The target is a DUF1987 domain-containing protein from Bacteroidota.

Target sequence: MDVLSIKGTSQYPEVLLNKKKGSLEFSGNSLPEDAKGFFEPIIDWINDYIQSPCEQTTISFRMIYYNTPSSKIIFQLLKKFEGIQKNEQSKVLVHWYYADDDIDMREAGGDYSENVKIPFKLIAYKE

Starting binder sequence: GKSIEEIVEEVKRRQALTKREAEIFRRMLEKYGKEAERIPTGFMRLLKLIDYEDKSDEEILRAFKKFKEKSEREGPVTSLEIFKSLFQ

Predicted complex (target, then binder):
Amino acid sequence: MDVLSIKGTSQYPEVLLNKKKGSLEFSGNSLPEDAKGFFEPIIDWINDYIQSPCEQTTISFRMIYYNTPSSKIIFQLLKKFEGIQKNEQSKVLVHWYYADDDIDMREAGGDYSENVKIPFKLIAYKE
Amino acid sequence: GKSIEEIVEEVKRRQALTKREAEIFRRMLEKYGKEAERIPTGFMRLLKLIDYEDKSDEEILRAFKKFKEKSEREGPVTSLEIFKSLFQ
Repeated sequence: MDVLSIKGTSQYPEVLLNKKKGSLEFSGNSLPEDAKGFFEPIIDWINDYIQSPCEQTTISFRMIYYNTPSSKIIFQLLKKFEGIQKNEQSKVLVHWYYADDDIDMREAGGDYSENVKIPFKLIAYKE
Repeated sequence: GKSIEEIVEEVKRRQALTKREAEIFRRMLEKYGKEAERIPTGFMRLLKLIDYEDKSDEEILRAFKKFKEKSEREGPVTSLEIFKSLFQ
């Protein structure tokens, strides 16, 4: 599947994954009751993508909230992309967007950046 | 200033804390004071990234004490390797 698109809701993120562009976009809220079940098709898509990734991969997060299970899954996804960057299969870049008054989201991006070897751009936006 | 309850509700909303996580956060503020709320807030961000379900609330609070002391003396703790070592 070249494109995976999930419409966002008050409890589930908007997800736009494009194999040909090497682009993964996550935005909105991630408060799933069953995070493992919700993310399963996303993880499956990623596992397929990383077999033959684009020369460049851009992963964008514009999250408003996410629960603890979602935060762990985000870390797991990032570790997979760390792997393909380390093996020189793709140049991976994370764009981490945060509202300019959301210190917690800015610091969350910093925490992920410190704990994976992938370049991050932390990008403030005004609401 | 804000009450502990107001701080807990704001952080619970911003970080989507579970009921257990919010209670642990409240206990941190009650035990160690609310004036440096960013230290317990940073702790909760890192806690969400590890498997802590097998740890008691008391173990977590002991780790927080070490985290607070280290943060005040050496600046922010951001490394998960260092963070995990606080649970020993």

Nothing here was tested in an assay: all structures and all effects on binding are model predictions.

## Variant 1: L49E

The swap L49E is predicted to destabilize the complex. In the starting design, L49 of the binder's third helix lies against target S71 and Y112, whereas the glutamate variant cannot be placed reliably on the target. A charge is probably a poor substitute for leucine beside this aromatic ring. The starting design remains the running best.

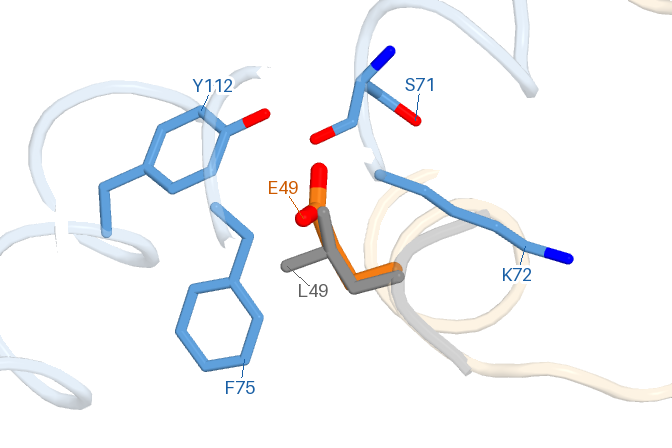
L49E overlaid on the earlier pose near target S71, K72, F75 and Y112, with the old side chain gray, the new one orange and target residues blue. Only one of the repeated predictions is pictured each time, with dashes for its possible hydrogen bonds; the description keeps to bonds found in a majority of the models.

## Variant 2: K12Y/K48R

K12Y/K48R is computed to be favorable and becomes the running best. Position 12, in the first helix, makes no lasting target contact with either residue. In the third helix, K48 rests on target T68 and hydrogen-bonds to S71 and the Y66 backbone. R48 gives up the S71 bond but adds bonds to T68 and the N67 backbone. Arginine's broader set of donors may suit this polar patch, although neither swap is tested alone.

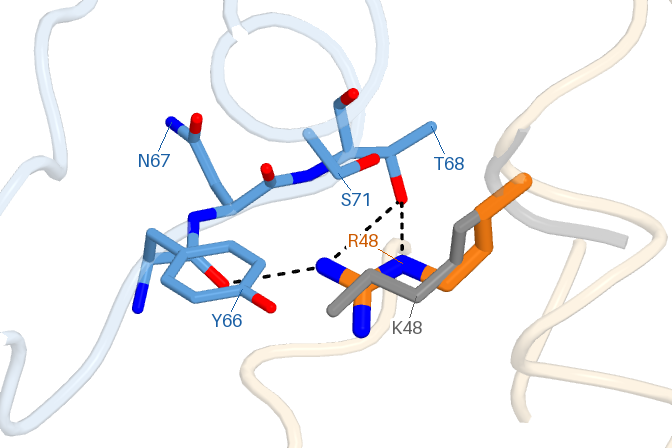
K48R beside target Y66, N67, T68 and S71.

## Variant 3: R13Y/L46Y

R13Y/L46Y is predicted to bind more weakly and is dropped. R13, in the first helix, only grazes target Y65, while L46, in the third, sits against target D111. With both tyrosines, the binding mode becomes uncertain. A ring may be too bulky at position 46, but either swap could be responsible.

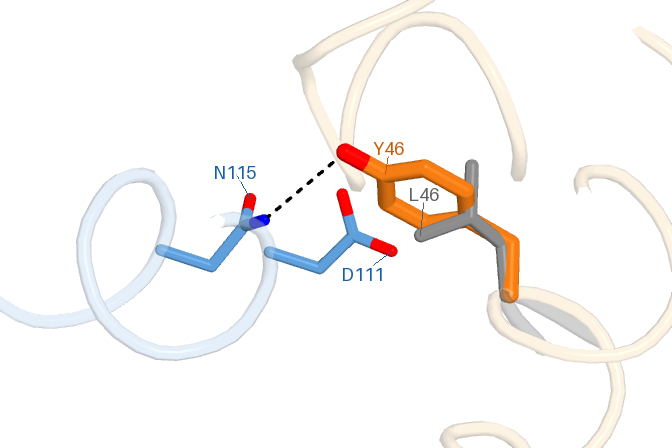
L46Y near target D111 and N115.

## Variant 4: T78R

T78R is predicted to stabilize the complex greatly, and it joins the running best. The binder's loop residue T78 touches target E114 and bonds through its backbone to N115. Arginine keeps these contacts, reaches target G110, hydrogen-bonds to the E107 backbone and forms a salt bridge with D111. A long, positive side chain appears to complement this acidic helix, outweighing the loss of binder R38's bridge to target D104 and binder R48's bond to target N67.

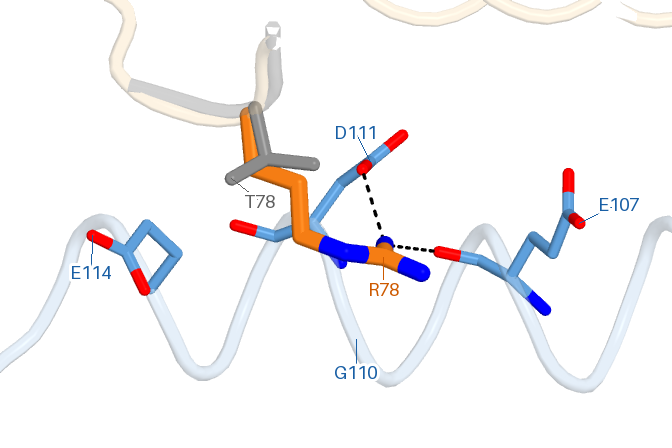
T78R with target E107, G110, D111 and E114.

## Variant 5: R38Y/S79D

The pair R38Y/S79D is computed to be unfavorable and is not kept. R38, in the third helix, brushes target I103, and tyrosine there finds no regular partner. Loop residue S79 lies at the edge of target E114 and N115. Aspartate brings a negative charge close to E114, so repulsion plausibly contributes.

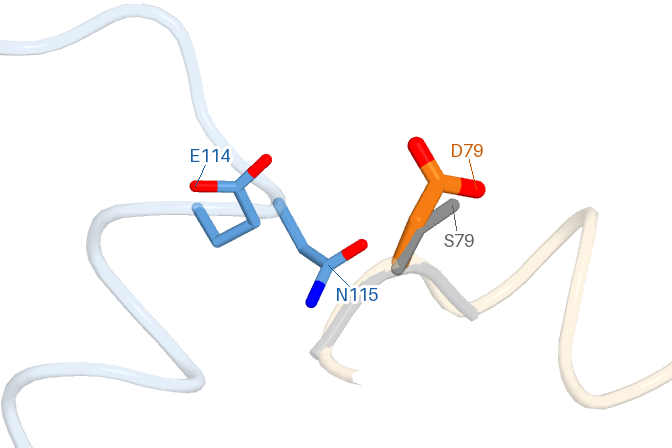
S79D near target E114 and N115.

## Variant 6: Q15L/R38E

Q15L/R38E is predicted to be tolerated, with no real gain, so the running best stands. In the first helix, leucine replaces Q15's hydrogen bond to target D104 with simple packing, while E38 loses the faint contact with target I103. Binder R48 trades its bond to target T68 for bonds to S71 and the N67 backbone, and salt bridges from binder R45 to target E107 and binder D51 to target K72 disappear. These shifts may roughly cancel.

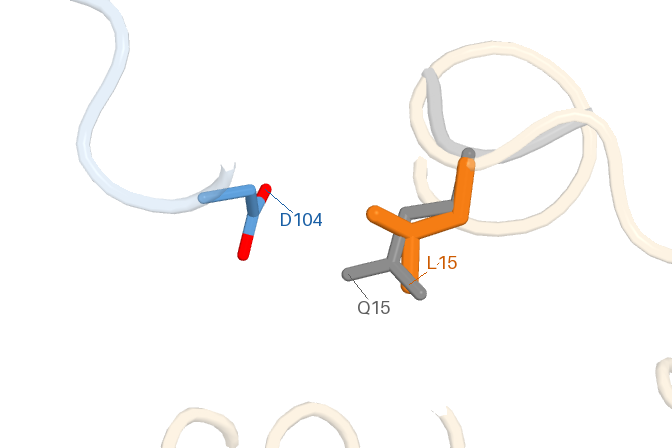
Q15L next to target D104.

## Variant 7: R48Y

R48Y is predicted to be highly damaging, and arginine is retained. Tyrosine still lies against target T68 but lacks the hydrogen bonds to T68 and the Y66 backbone. The backbone of binder I50 also lets go of target K72. Packing alone seems insufficient here, where lysine and arginine both offer flexible hydrogen-bond donors.

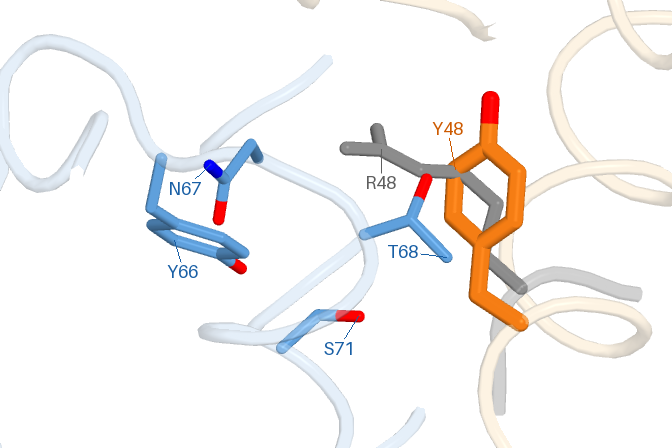
R48Y with target Y66, N67, T68 and S71.

## Variant 8: L46Y/L49A

With L46Y/L49A, the binder is predicted to bind much more weakly, and both swaps are discarded. The leucines normally meet target D111, S71 and Y112; without them, no dependable pose emerges. Enlarging one side chain while shortening the other probably spoils the fit of the third helix, though their shares cannot be separated.

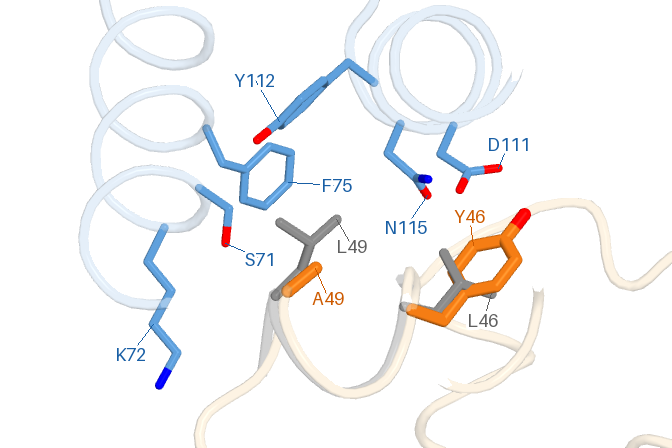
L46Y/L49A overlaid on the earlier pose, with target S71, K72, F75, D111, Y112 and N115.

## Variant 9: L46D

On its own, L46D is computed to be strongly unfavorable and is rejected. Leucine's contact with target D111 gives way to an uncertain placement of the whole binder. Aspartate offers less nonpolar surface and would put one carboxylate beside another, either of which could explain the loss.

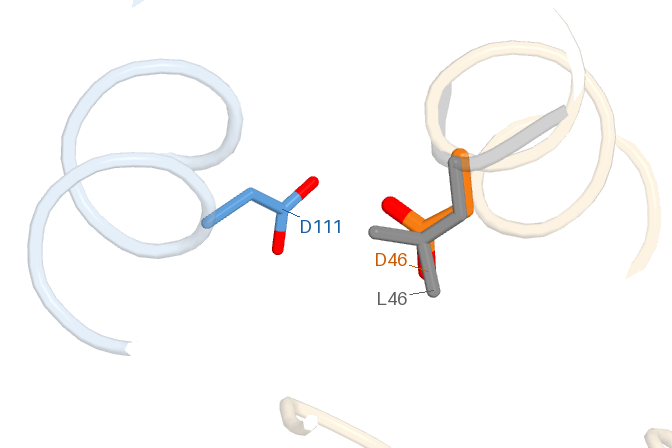
L46D overlaid on the earlier pose beside target D111.

## Variant 10: A36N/L86F

A36N/L86F is predicted to be advantageous and is carried forward. Neither position 36, in a binder loop, nor position 86, in the fifth helix, holds a persistent target contact before or after. The contacts therefore do not explain the gain, which might arise within the binder's own fold.

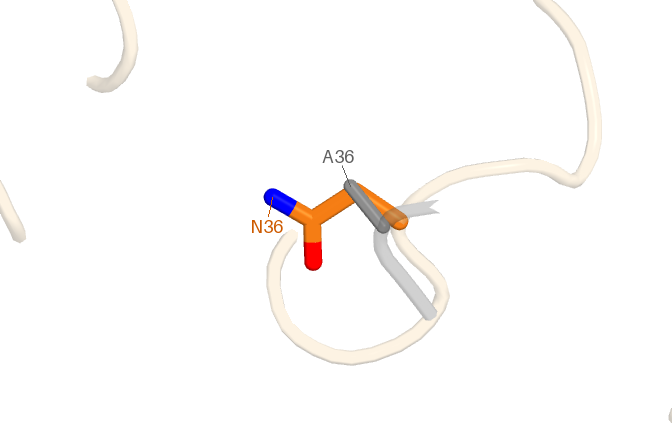
A36N, with no target residue close enough to be drawn.

## Variant 11: M28A/S79N

A less stable complex is predicted for M28A/S79N, which is set aside. Position 28, in the second helix, has no sustained target contact either way, and N79 skims target E114 and N115 just as serine does. Binder E21, however, stops packing against target T68. Removing the methionine may unsettle the helix they share, but this pair cannot establish that.

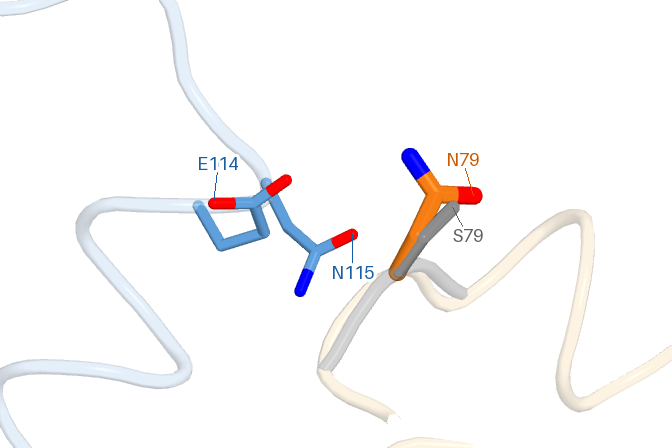
S79N near target E114 and N115.

## Variant 12: Q15L/T41A

Q15L/T41A is computed to be essentially neutral and is not adopted. Q15 now only grazes target Y66 and D104, whereas leucine packs against D104. Position 41, in the third helix, stays marginal to D104 as either residue. Binder R45 gains a salt bridge to target D104, and binder R48 engages target S71, yet these additions bring no predicted benefit.

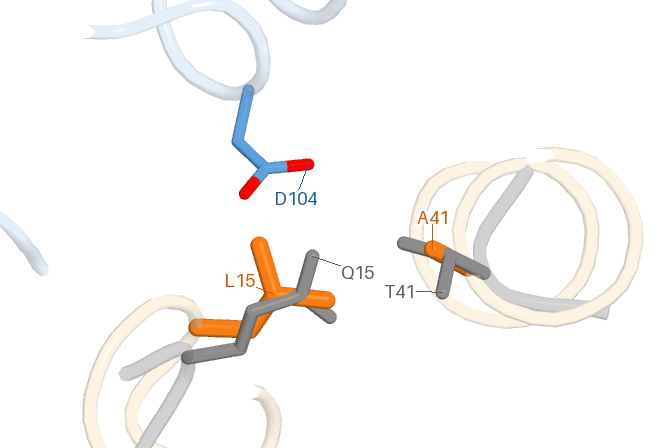
Q15L/T41A around target D104.

## Variant 13: R45Q/R78Y

R45Q/R78Y is predicted to destabilize the complex severely, so both arginines stay. R45, in the third helix, packs against target E107 and A108 and forms salt bridges with E107 and D111; glutamine only bonds to the target's D104 backbone. Y78 preserves the contacts with target E114 and N115 but loses R78's links to E107 and D111. Binder E21 also ceases to pack on target T68. Withdrawing both positive charges from the acidic helix is the likeliest cause.

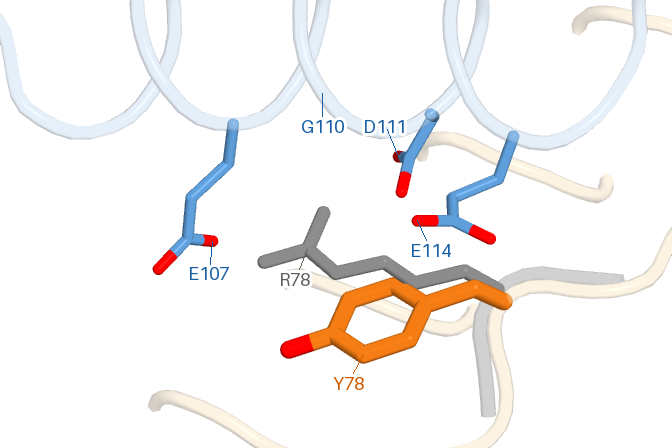
R78Y with target E107, G110, D111 and E114.

## Variant 14: I50Y

Weaker binding is predicted for I50Y, leaving the running best unchanged. Loop residue I50 hydrogen-bonds through its backbone to target K72, which Y50 scarcely reaches. Because the bond comes from the main chain, isoleucine may matter by holding the loop in a suitable shape.

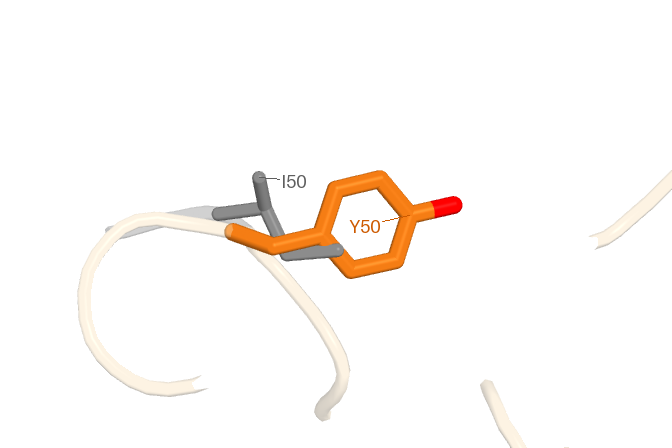
I50Y, with no target residue near enough to be shown.

## Variant 15: L46R/L49A

L46R/L49A is predicted to be very damaging and is not taken further. The leucine contacts with target D111, S71 and Y112 again give way to an unresolved binding mode. Arginine could in principle pair with D111, but any such benefit fails to rescue a binder that also lacks L49.

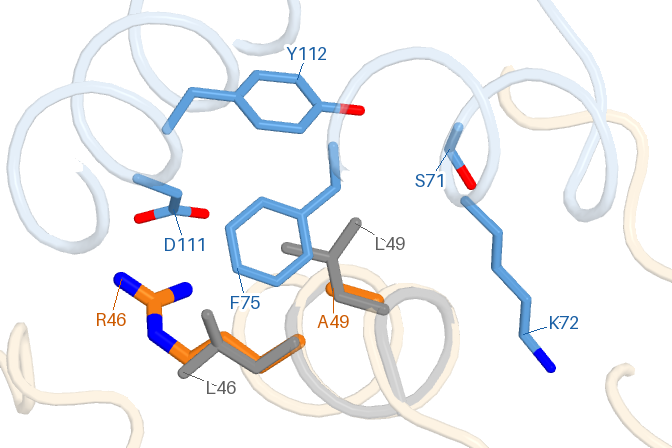
L46R/L49A overlaid on the earlier pose, with target S71, K72, F75, D111 and Y112.

## Variant 16: Q15L

Alone, Q15L is computed to be unfavorable, and glutamine stays. Leucine again packs against target D104, while binder T41 and R45 gain polar links to D104 and binder R48 bonds to target S71. These gains do not account for the decline. Across its appearances, Q15L is at best neutral in the predictions.

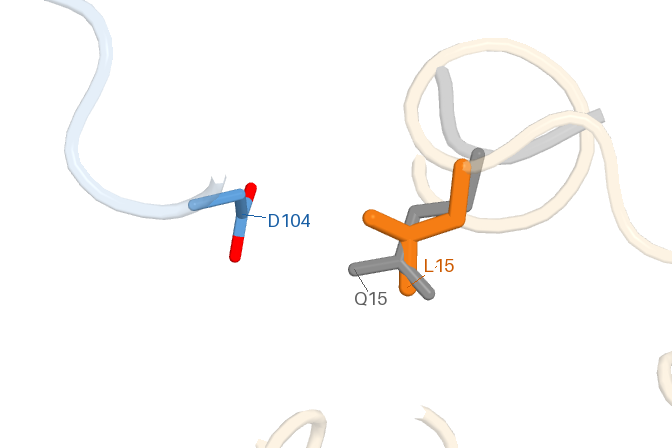
Q15L beside target D104.

## Variant 17: L49F/I50V

The combination L49F/I50V is predicted to bind far more weakly and is discarded. F49 retains target S71 and Y112 and adds F75, but V50 loses the backbone bond to target K72. Binder A16 and E21 also lose their contacts with target N67 and T68, respectively. The larger ring may displace the binder, or valine may reshape the loop.

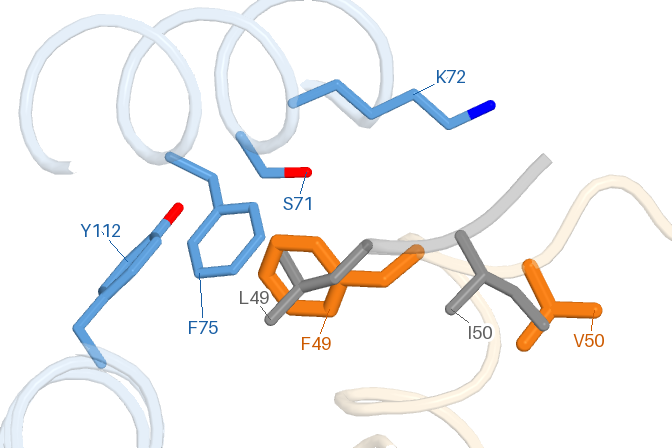
L49F/I50V with target S71, K72, F75 and Y112.

## What the target asks of a binder

The overall best design is variant 10, carrying K12Y/A36N/K48R/T78R/L86F. It has a confidently modelled interface and is predicted to bind much more tightly than the starting design.

Final binder sequence: GKSIEEIVEEVYRRQALTKREAEIFRRMLEKYGKENERIPTGFMRLLRLIDYEDKSDEEILRAFKKFKEKSEREGPVRSLEIFKSFFQ

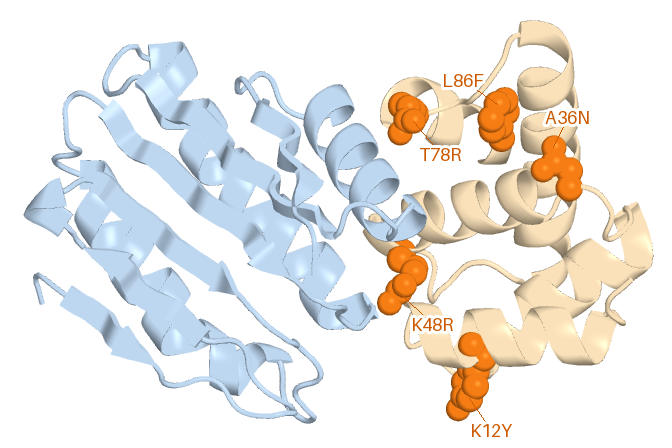
The final complex, with the target pale blue, the binder pale orange and the side chains that differ from the start as orange spheres.

The predictions favor long, positive side chains facing the target's acidic helix: binder R45 and R78 toward E107 and D111, and binder R14 toward D104. T78R is the clearest single gain. At binder position 48, they favor a flexible donor such as arginine for target T68 and the Y66 backbone, with binder A16 and E21 contacting target N67 and T68 nearby.

Leucine is preferred over every alternative tried at binder positions 46 and 49, while binder L80, never varied, covers target F75 and N115. Target K72 is met by the backbone of binder I50 and the carboxylates of binder D51 and E53.

The predictions argue against acidic residues at binder positions 46 and 49, tyrosine at 48 or 50, leucine at 15, and removing the charges at 45 and 78 together. Less certainly, they discourage a negative charge near target E114 and aromatic rings in place of L46 or L49.